# Minibinder variants against a bacterial 4Fe-4S ferredoxin-type protein

The target is a bacterial 4Fe-4S ferredoxin-type domain-containing protein.

Target sequence: MSEGEQVKKGKGTVFVQTEVCKGCSYCIDFCPAHCLEFSRDFNRKGYHYPVLGRPEDCTGCDLCGLYCPDFAIFGVRFKDLEKRKQPAPEPLIPARG

Starting binder sequence: SNHFLSQREVNDTIYILRWMIRTKKRFLRLAKKKRSKYRREIVRLTRRIIRKLKRFLRLVKRDGLKVTAREVDRRMEDLFRINRRAMRLFMQ

Structure prediction before any mutation:
Amino acid sequence: MSEGEQVKKGKGTVFVQTEVCKGCSYCIDFCPAHCLEFSRDFNRKGYHYPVLGRPEDCTGCDLCGLYCPDFAIFGVRFKDLEKRKQPAPEPLIPARG
Amino acid sequence: SNHFLSQREVNDTIYILRWMIRTKKRFLRLAKKKRSKYRREIVRLTRRIIRKLKRFLRLVKRDGLKVTAREVDRRMEDLFRINRRAMRLFMQ
């Protein structure tokens, strides 16, 4: 881990339900900030899933969620998360073999 | 395994269902304006998804800790199947 690395905060973030993702790349392709990339890891079905490659660029617009066929990713603005006064949600659907 | 939802899981499920409903309502507006021979079918499927999401949200809010993980999984898999069909048509 780089010692000089600073915490950078965008206006939003994403939540990924990794085990339901089928690797279609729509969220990556349609992200207007181009802040998403494929993971190095595979889910149990053998797909790479999206991760924030540049979290400081995410605006929380949820276009990734809008275009996802599998409900695998959702965008949210940090100010909307702060208003709900609850921790960020955990993945909704557990992995299945 | 099939367990009753914890309070944390109930809260997370409600949060995610509200997000899905908001997102599908946005998608419905796009689908209504899409110039496609599949427009009516996309709109029909999206309305069905929203209706199922709202029903599921009411169930979780009412029954909370009495809802099982298997019921959540089953309802989500049904929604995934319908949504994937709507998206395939939308992307054509």
């Amino acid at each position: 881990m780089s010692e000089g690395e600073q915490v950078k905060k965008g206006k939003g973030t994403v939540f990924v339900q990794t085990e339901v993702c089928k690797g279609c790349s729509y969220c990556i392709d349609f992200c207007p900030a181009h802040c998403l990339e494929f993971s190095r890891d595979f889910n149990r079905k053998g797909y790479h899933y999206p991760v924030l490659g540049r979290p400081e660029d995410c605006t929380g617009c949820d276009l990734c969620g809008l275009y996802c066929p599998d409900f695998a990713i959702f965008g949210v603005r940090f100010k909307d998360l702060e208003k709900r006064k609850q921790p960020a949600p955990e993945p909704l659907i557990p992995a299945r073999g | 395994s099939n367990h009753f939802l914890s309070q944390r899981e109930v809260n997370d499920t409600i949060y995610i269902l509200r997000w899905m409903i908001r997102t599908k309502k946005r998608f419905l507006r796009l689908a209504k304006k899409k110039r496609s021979k599949y427009r009516r079918e996309i709109v029909r499927l999206t309305r069905r998804i929203i209706r199922k999401l709202k029903r599921f949200l009411r169930l979780v809010k009412r029954d909370g800790l009495k809802v099982t993980a298997r019921e959540v999984d089953r309802r989500m898999e049904d929604l995934f199947r319908i949504n994937r069909r709507a998206m395939r048509l939308f992307m054509q």

All structures and binding effects described here are computed, so however plausible they seem, none is a measurement.

## 1. M20F

Problem: In the starting design, the first baseline, M20 on helix 1 rests against target F71 and F74. What does M20F do?

Solution: Predicted binding is essentially unchanged, and the baseline stays. F20 touches target F71 but not F74, while binder Y15 reaches F74 and binder W19 hydrogen-bonds to the backbone of target G75. These gains and losses may cancel.

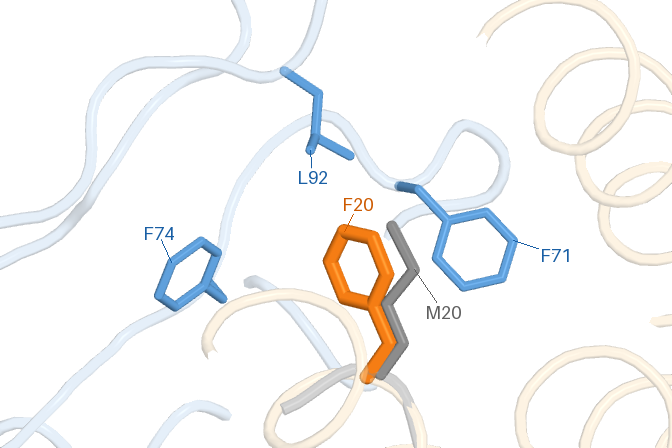
M20F beside target F71, F74 and L92, with the old side chain gray, the new one orange and target residues blue. Here and below, any dashes link polar atoms that lie close in one sampled model; the discussion ignores those that don't recur across predictions.

## 2. R26F

Problem: Binder R26, on helix 1, hydrogen-bonds to the backbone of target C61. How does R26F fare?

Solution: The mutation is predicted to be harmful and is dropped. F26 lies against target L66, and the bond to C61 is gone. A rigid aromatic ring may suit this spot less well than a flexible polar chain.

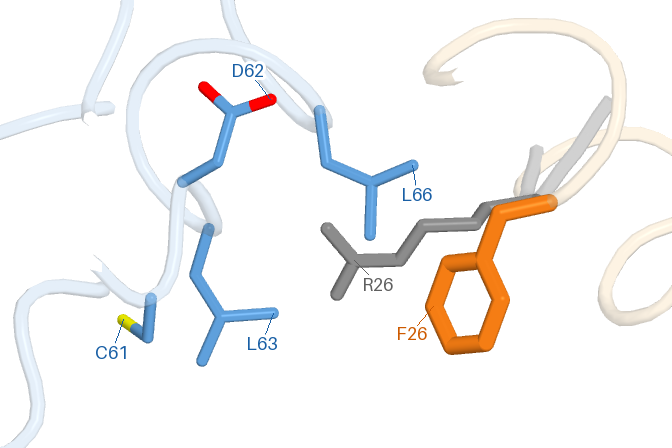
R26F with target C61, D62, L63 and L66.

## 3. N83L

Problem: On helix 3, binder N83 hydrogen-bonds to the backbone of target C68 and P69 and touches F71. What follows from N83L?

Solution: Predicted binding is greatly reduced, so N83 stays. Leucine contacts target P69 and F71, but its side chain cannot form hydrogen bonds. It probably covers polar backbone groups without satisfying them, a cost that a new bond from binder K24 to the target L66 backbone does not appear to repay.

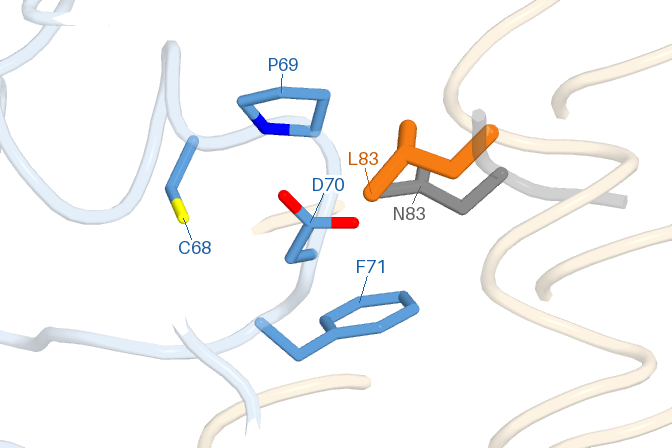
N83L with target C68, P69, D70 and F71.

## 4. N83V

Problem: N83V puts a short, branched side chain where the binder's asparagine meets target C68, P69 and F71. How does it compare with the baseline?

Solution: It scores far below and is discarded. V83 touches only target P69, and some helix 1 contacts also vanish, including the hydrogen bond from binder T23 to target D62. As with leucine, losing the asparagine's backbone bonds is the likely cause.

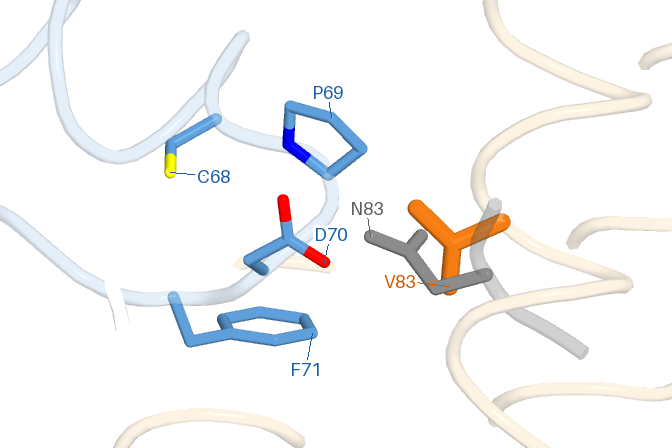
N83V beside target C68, P69, D70 and F71.

## 5. M91F

Problem: Near the end of helix 3, binder M91 sits against target Y26, F30 and Y67. What is the effect of M91F?

Solution: The mutation is predicted to be harmless, but offers no clear gain and is not kept. F91 meets the same aromatic residues, suggesting that this patch accepts either large hydrophobic side chain. Added contacts from binder R8 and Y15 make no evident difference.

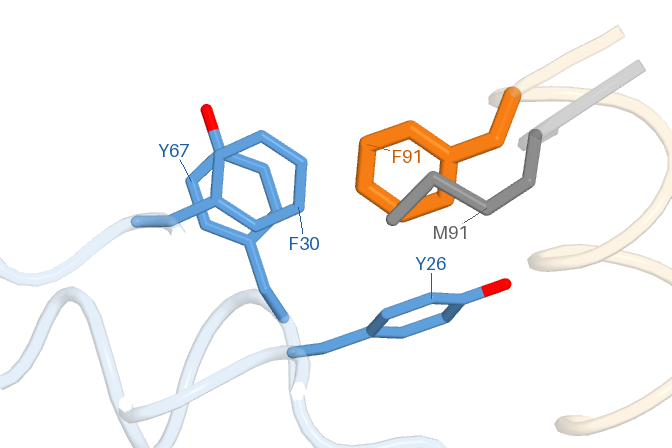
M91F with target Y26, F30 and Y67.

## 6. R84L

Problem: Binder R84, on helix 3, forms a salt bridge with target D70 but lies near the positive charge of target K22. What happens with R84L?

Solution: The variant scores about level with the baseline, which stands. L84 leans on target P69. Removing the charge ends both an attraction and a repulsion, which plausibly offset each other.

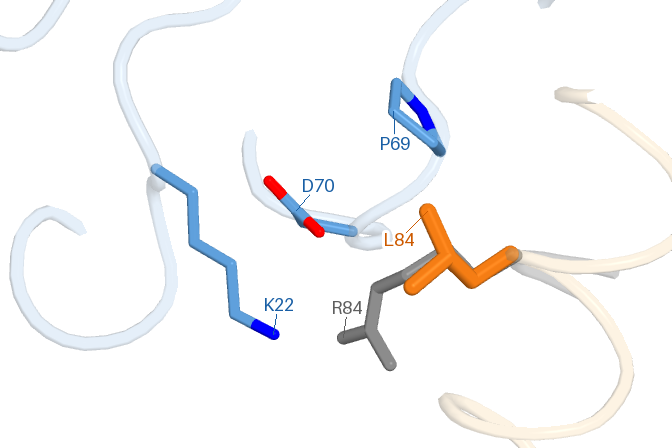
Binder R84L with target K22, P69 and D70.

## 7. N83M

Problem: N83M substitutes a long, flexible side chain for the binder amide bonded to the backbone of target C68 and P69. What is the predicted effect?

Solution: Predicted binding is reduced, and the mutation is set aside. M83 touches target P69 and F71 without the hydrogen bonds. Binder K24 gains bonds to the backbone of target G65 and C68, which may soften the loss relative to leucine and valine.

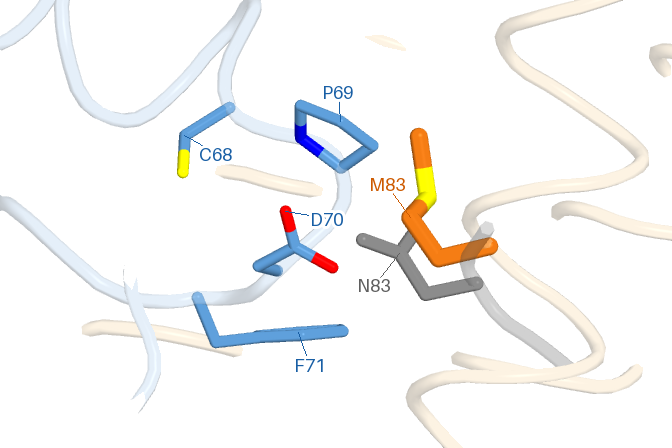
N83M with target C68, P69, D70 and F71.

## 8. R26V

Problem: Binder R26 still bonds to the target C61 backbone. Where does R26V rank?

Solution: It scores about the same as the baseline, so arginine remains. Like phenylalanine, valine trades the C61 bond for contact with target L66; binder R8 also reaches target P87. The bond therefore seems dispensable, and the R26F penalty may owe more to the ring's bulk or shape.

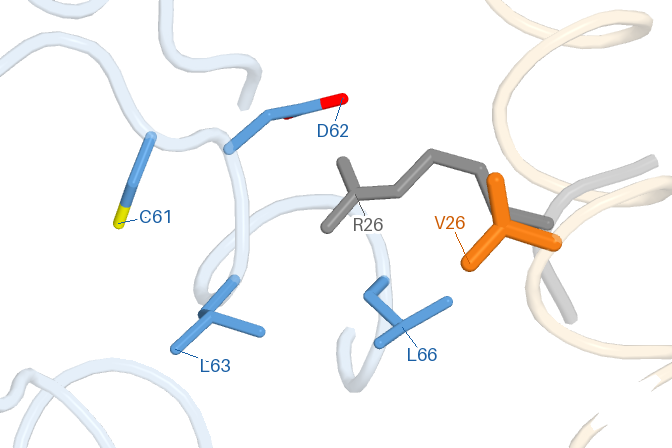
R26V beside target C61, D62, L63 and L66.

## 9. R84V

Problem: What does R84V do in place of the binder arginine that pairs with target D70 near K22?

Solution: Predicted binding is about unchanged, and the baseline holds. V84 contacts target P69, as leucine does. This supports the inference that the salt bridge brings little net benefit with a like charge so close.

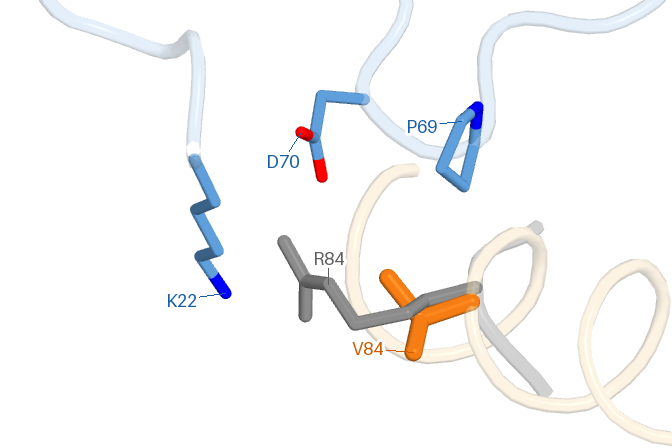
Binder R84V with target K22, P69 and D70.

## 10. W19T

Problem: Binder W19, on helix 1, spreads across target F15, F74, V76 and P89. How does the much smaller side chain of W19T fare?

Solution: The mutation is predicted to be helpful, and this variant becomes the baseline. T19 retains only target F74. Elsewhere, binder D12 gains a salt bridge with target R84 and binder R26 reaches target L66, while binder M91 loses target Y67. Tryptophan's bulk may keep helix 1 from settling well, so a residue with broad contacts need not be the best fit.

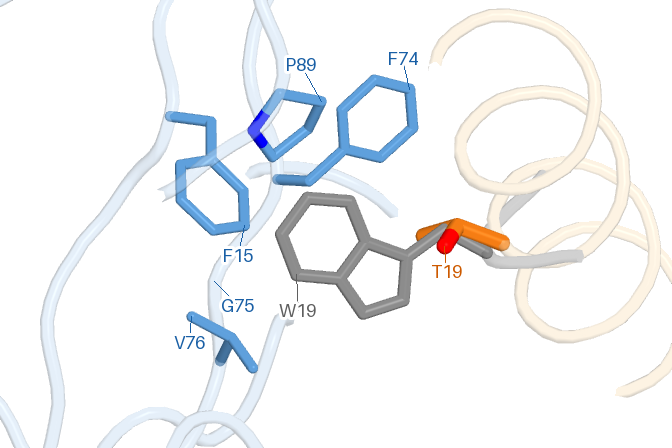
W19T with target F15, F74, G75, V76 and P89.

## 11. N83D

Problem: With T19 in place, binder N83 still bonds to the backbone of target C68 and P69. What comes of N83D, which keeps the shape but adds a negative charge?

Solution: The variant scores below the baseline and is dropped. D83 touches target P69 and F71 but loses the backbone bonds. Asparagine's amide can donate hydrogen bonds to carbonyl oxygens and charged aspartate cannot, so the donor is probably what matters.

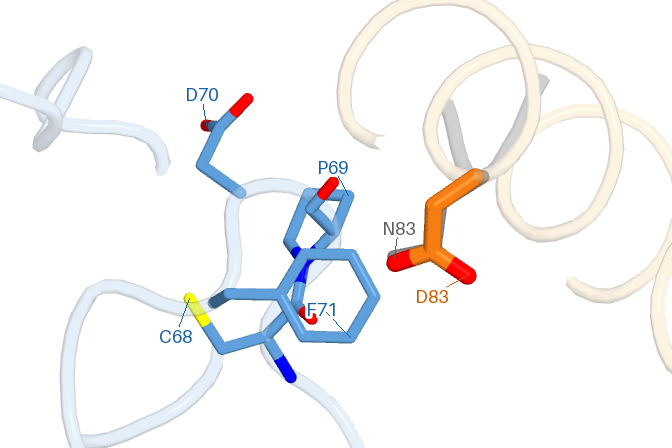
N83D with target C68, P69, D70 and F71.

## 12. D12E

Problem: On helix 1, binder D12 forms a salt bridge with target R84, touches P89 and hydrogen-bonds to the E90 backbone. What does the extra methylene of D12E do?

Solution: Predicted binding is reduced, so D12 is retained. Glutamate gives up these interactions and only grazes target E90, while binder R26 loses target L66. Since the charge is the same, the site appears to depend on aspartate's shorter reach.

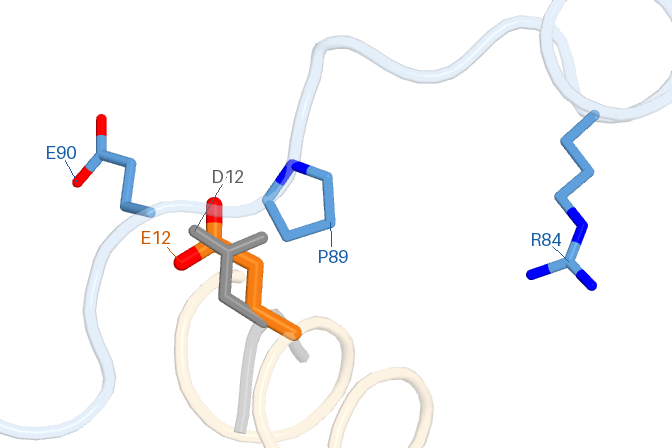
D12E with target R84, P89 and E90.

## 13. N83M with T19

Problem: How does N83M fare in the T19 baseline, where binder N83 engages target C68, P69 and F71?

Solution: Here it is predicted to be very harmful, and it is rejected. Methionine again meets target P69 and F71 without backbone bonds. This time binder K24 gains no bonds and binder M20 loses target F74, which may contribute to the larger penalty.

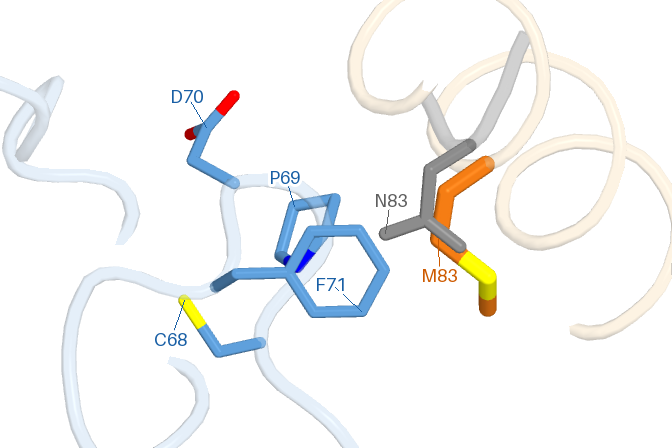
N83M beside target C68, P69, D70 and F71.

## 14. R84L with T19

Problem: Binder R84 now touches target P69 as well as pairing with D70 near K22. What is the effect of R84L in this setting?

Solution: It is predicted to be harmless, with no advantage that would change the baseline. L84 only brushes target P69. Giving up so much contact at no clear cost suggests that this position contributes little overall.

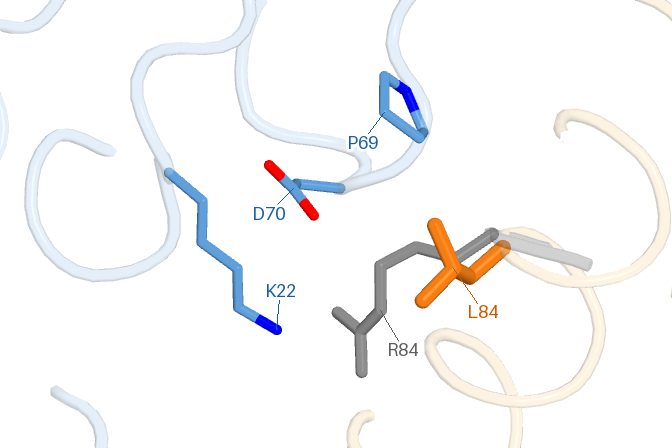
Binder R84L beside target K22, P69 and D70.

## 15. M20F with T19

Problem: Binder M20 contacts target F71 and F74, and its neighbor is now threonine. How does M20F compare with this baseline?

Solution: Predicted binding is improved, and M20F joins W19T in the baseline. F20 rests against target F71, while binder Y15 picks up target F74. These changes also occur in variant 1, so they do not explain the different outcome. Perhaps removing the adjacent tryptophan lets the ring sit more comfortably; a mutation's value can depend on its neighbors.

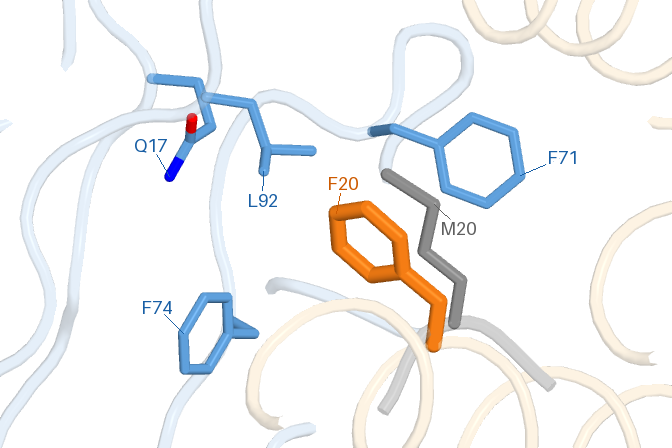
M20F with target Q17, F71, F74 and L92.

## 16. R84Y

Problem: What happens when R84Y places an aromatic ring where the binder's arginine meets target P69 and D70, close to K22?

Solution: Predicted binding is effectively unchanged, and arginine stays. Y84 makes only glancing contact with target P69 and D70. As with leucine and valine, the lost attraction and lost repulsion may balance.

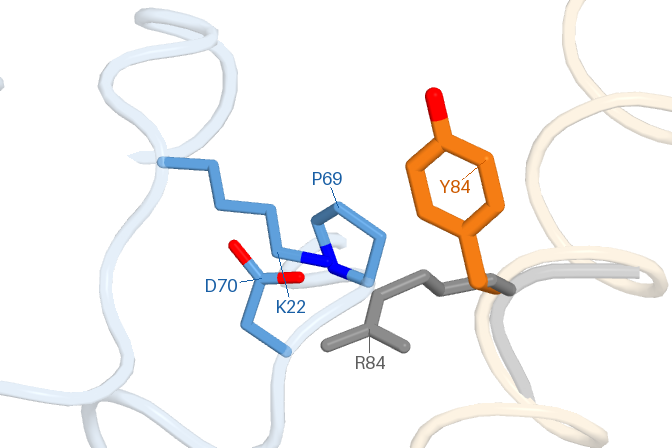
Binder R84Y with target K22, P69 and D70.

## 17. F80R

Problem: Binder F80, on helix 3, lies against target V20, D70 and F71. What does the charged replacement F80R do?

Solution: The variant scores above the baseline and replaces it. R80 keeps contact with target V20 and D70, gives up F71 and hydrogen-bonds to the D70 backbone. Binder H3 also reaches target I93, and binder L53 reaches target F71. Arginine likely suits this partly polar site because its stem preserves packing while its tip donates a hydrogen bond.

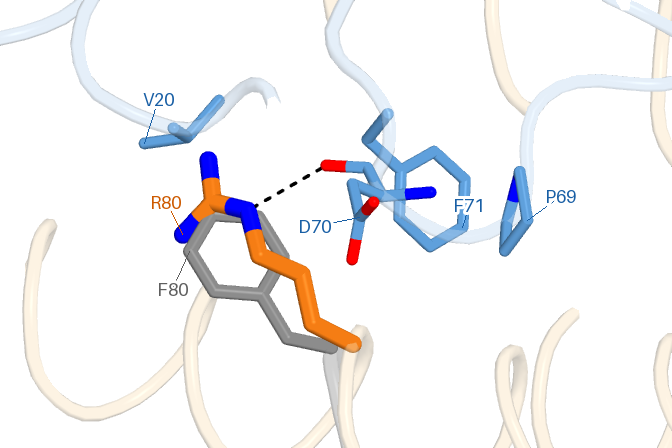
F80R with target V20, P69, D70 and F71.

## 18. N11F

Problem: Binder N11, on helix 1, lightly skims target R84 and Q86. What follows from N11F?

Solution: The variant scores roughly level with the baseline and is not adopted. F11 settles against target Q86, and binder D73 gains contact with target P94. Covering a flexible polar side chain with a ring probably offers little hydrophobic benefit.

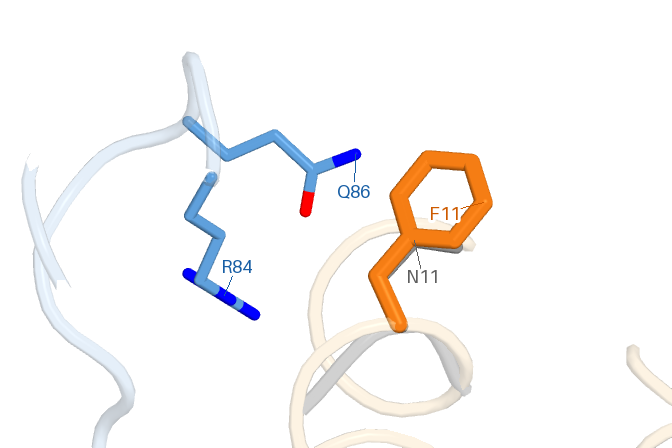
N11F with target R84 and Q86.

## The resulting design and what the target favors

The best design is variant 17, which carries W19T, M20F and F80R. It scores far above the start, and its interface is predicted with confidence.

Final binder sequence: SNHFLSQREVNDTIYILRTFIRTKKRFLRLAKKKRSKYRREIVRLTRRIIRKLKRFLRLVKRDGLKVTAREVDRRMEDLRRINRRAMRLFMQ

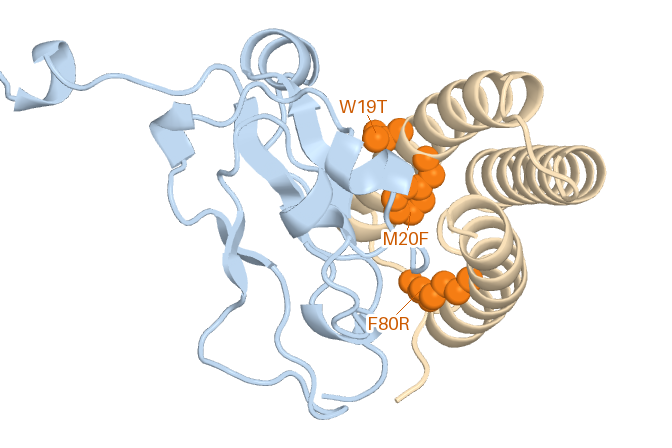
The whole final complex, with the target pale blue, the binder pale orange and the side chains that differ from the start as orange spheres.

The predictions favor precisely placed polar groups facing the target's loops. On helix 3, binder position 83 prefers asparagine, bonded to the backbone of target C68 and P69, and position 80 prefers arginine to phenylalanine beside target D70. On helix 1, position 12 prefers aspartate, which reaches both target R84 and the E90 backbone.

Near target F74 and F71, the predictions favor a small threonine at binder position 19 and, alongside it, phenylalanine at 20. Binder I16, F27, L30, M76 and M87 supply further hydrophobic contact in the model, though no variant tests them. Binder positions 11, 84 and 91 tolerate the replacements tried without clear gain, and position 26 accepts valine.

In the binder, the predictions argue against hydrophobic residues or aspartate at 83, glutamate at 12, phenylalanine at 26 and the bulk of tryptophan at 19.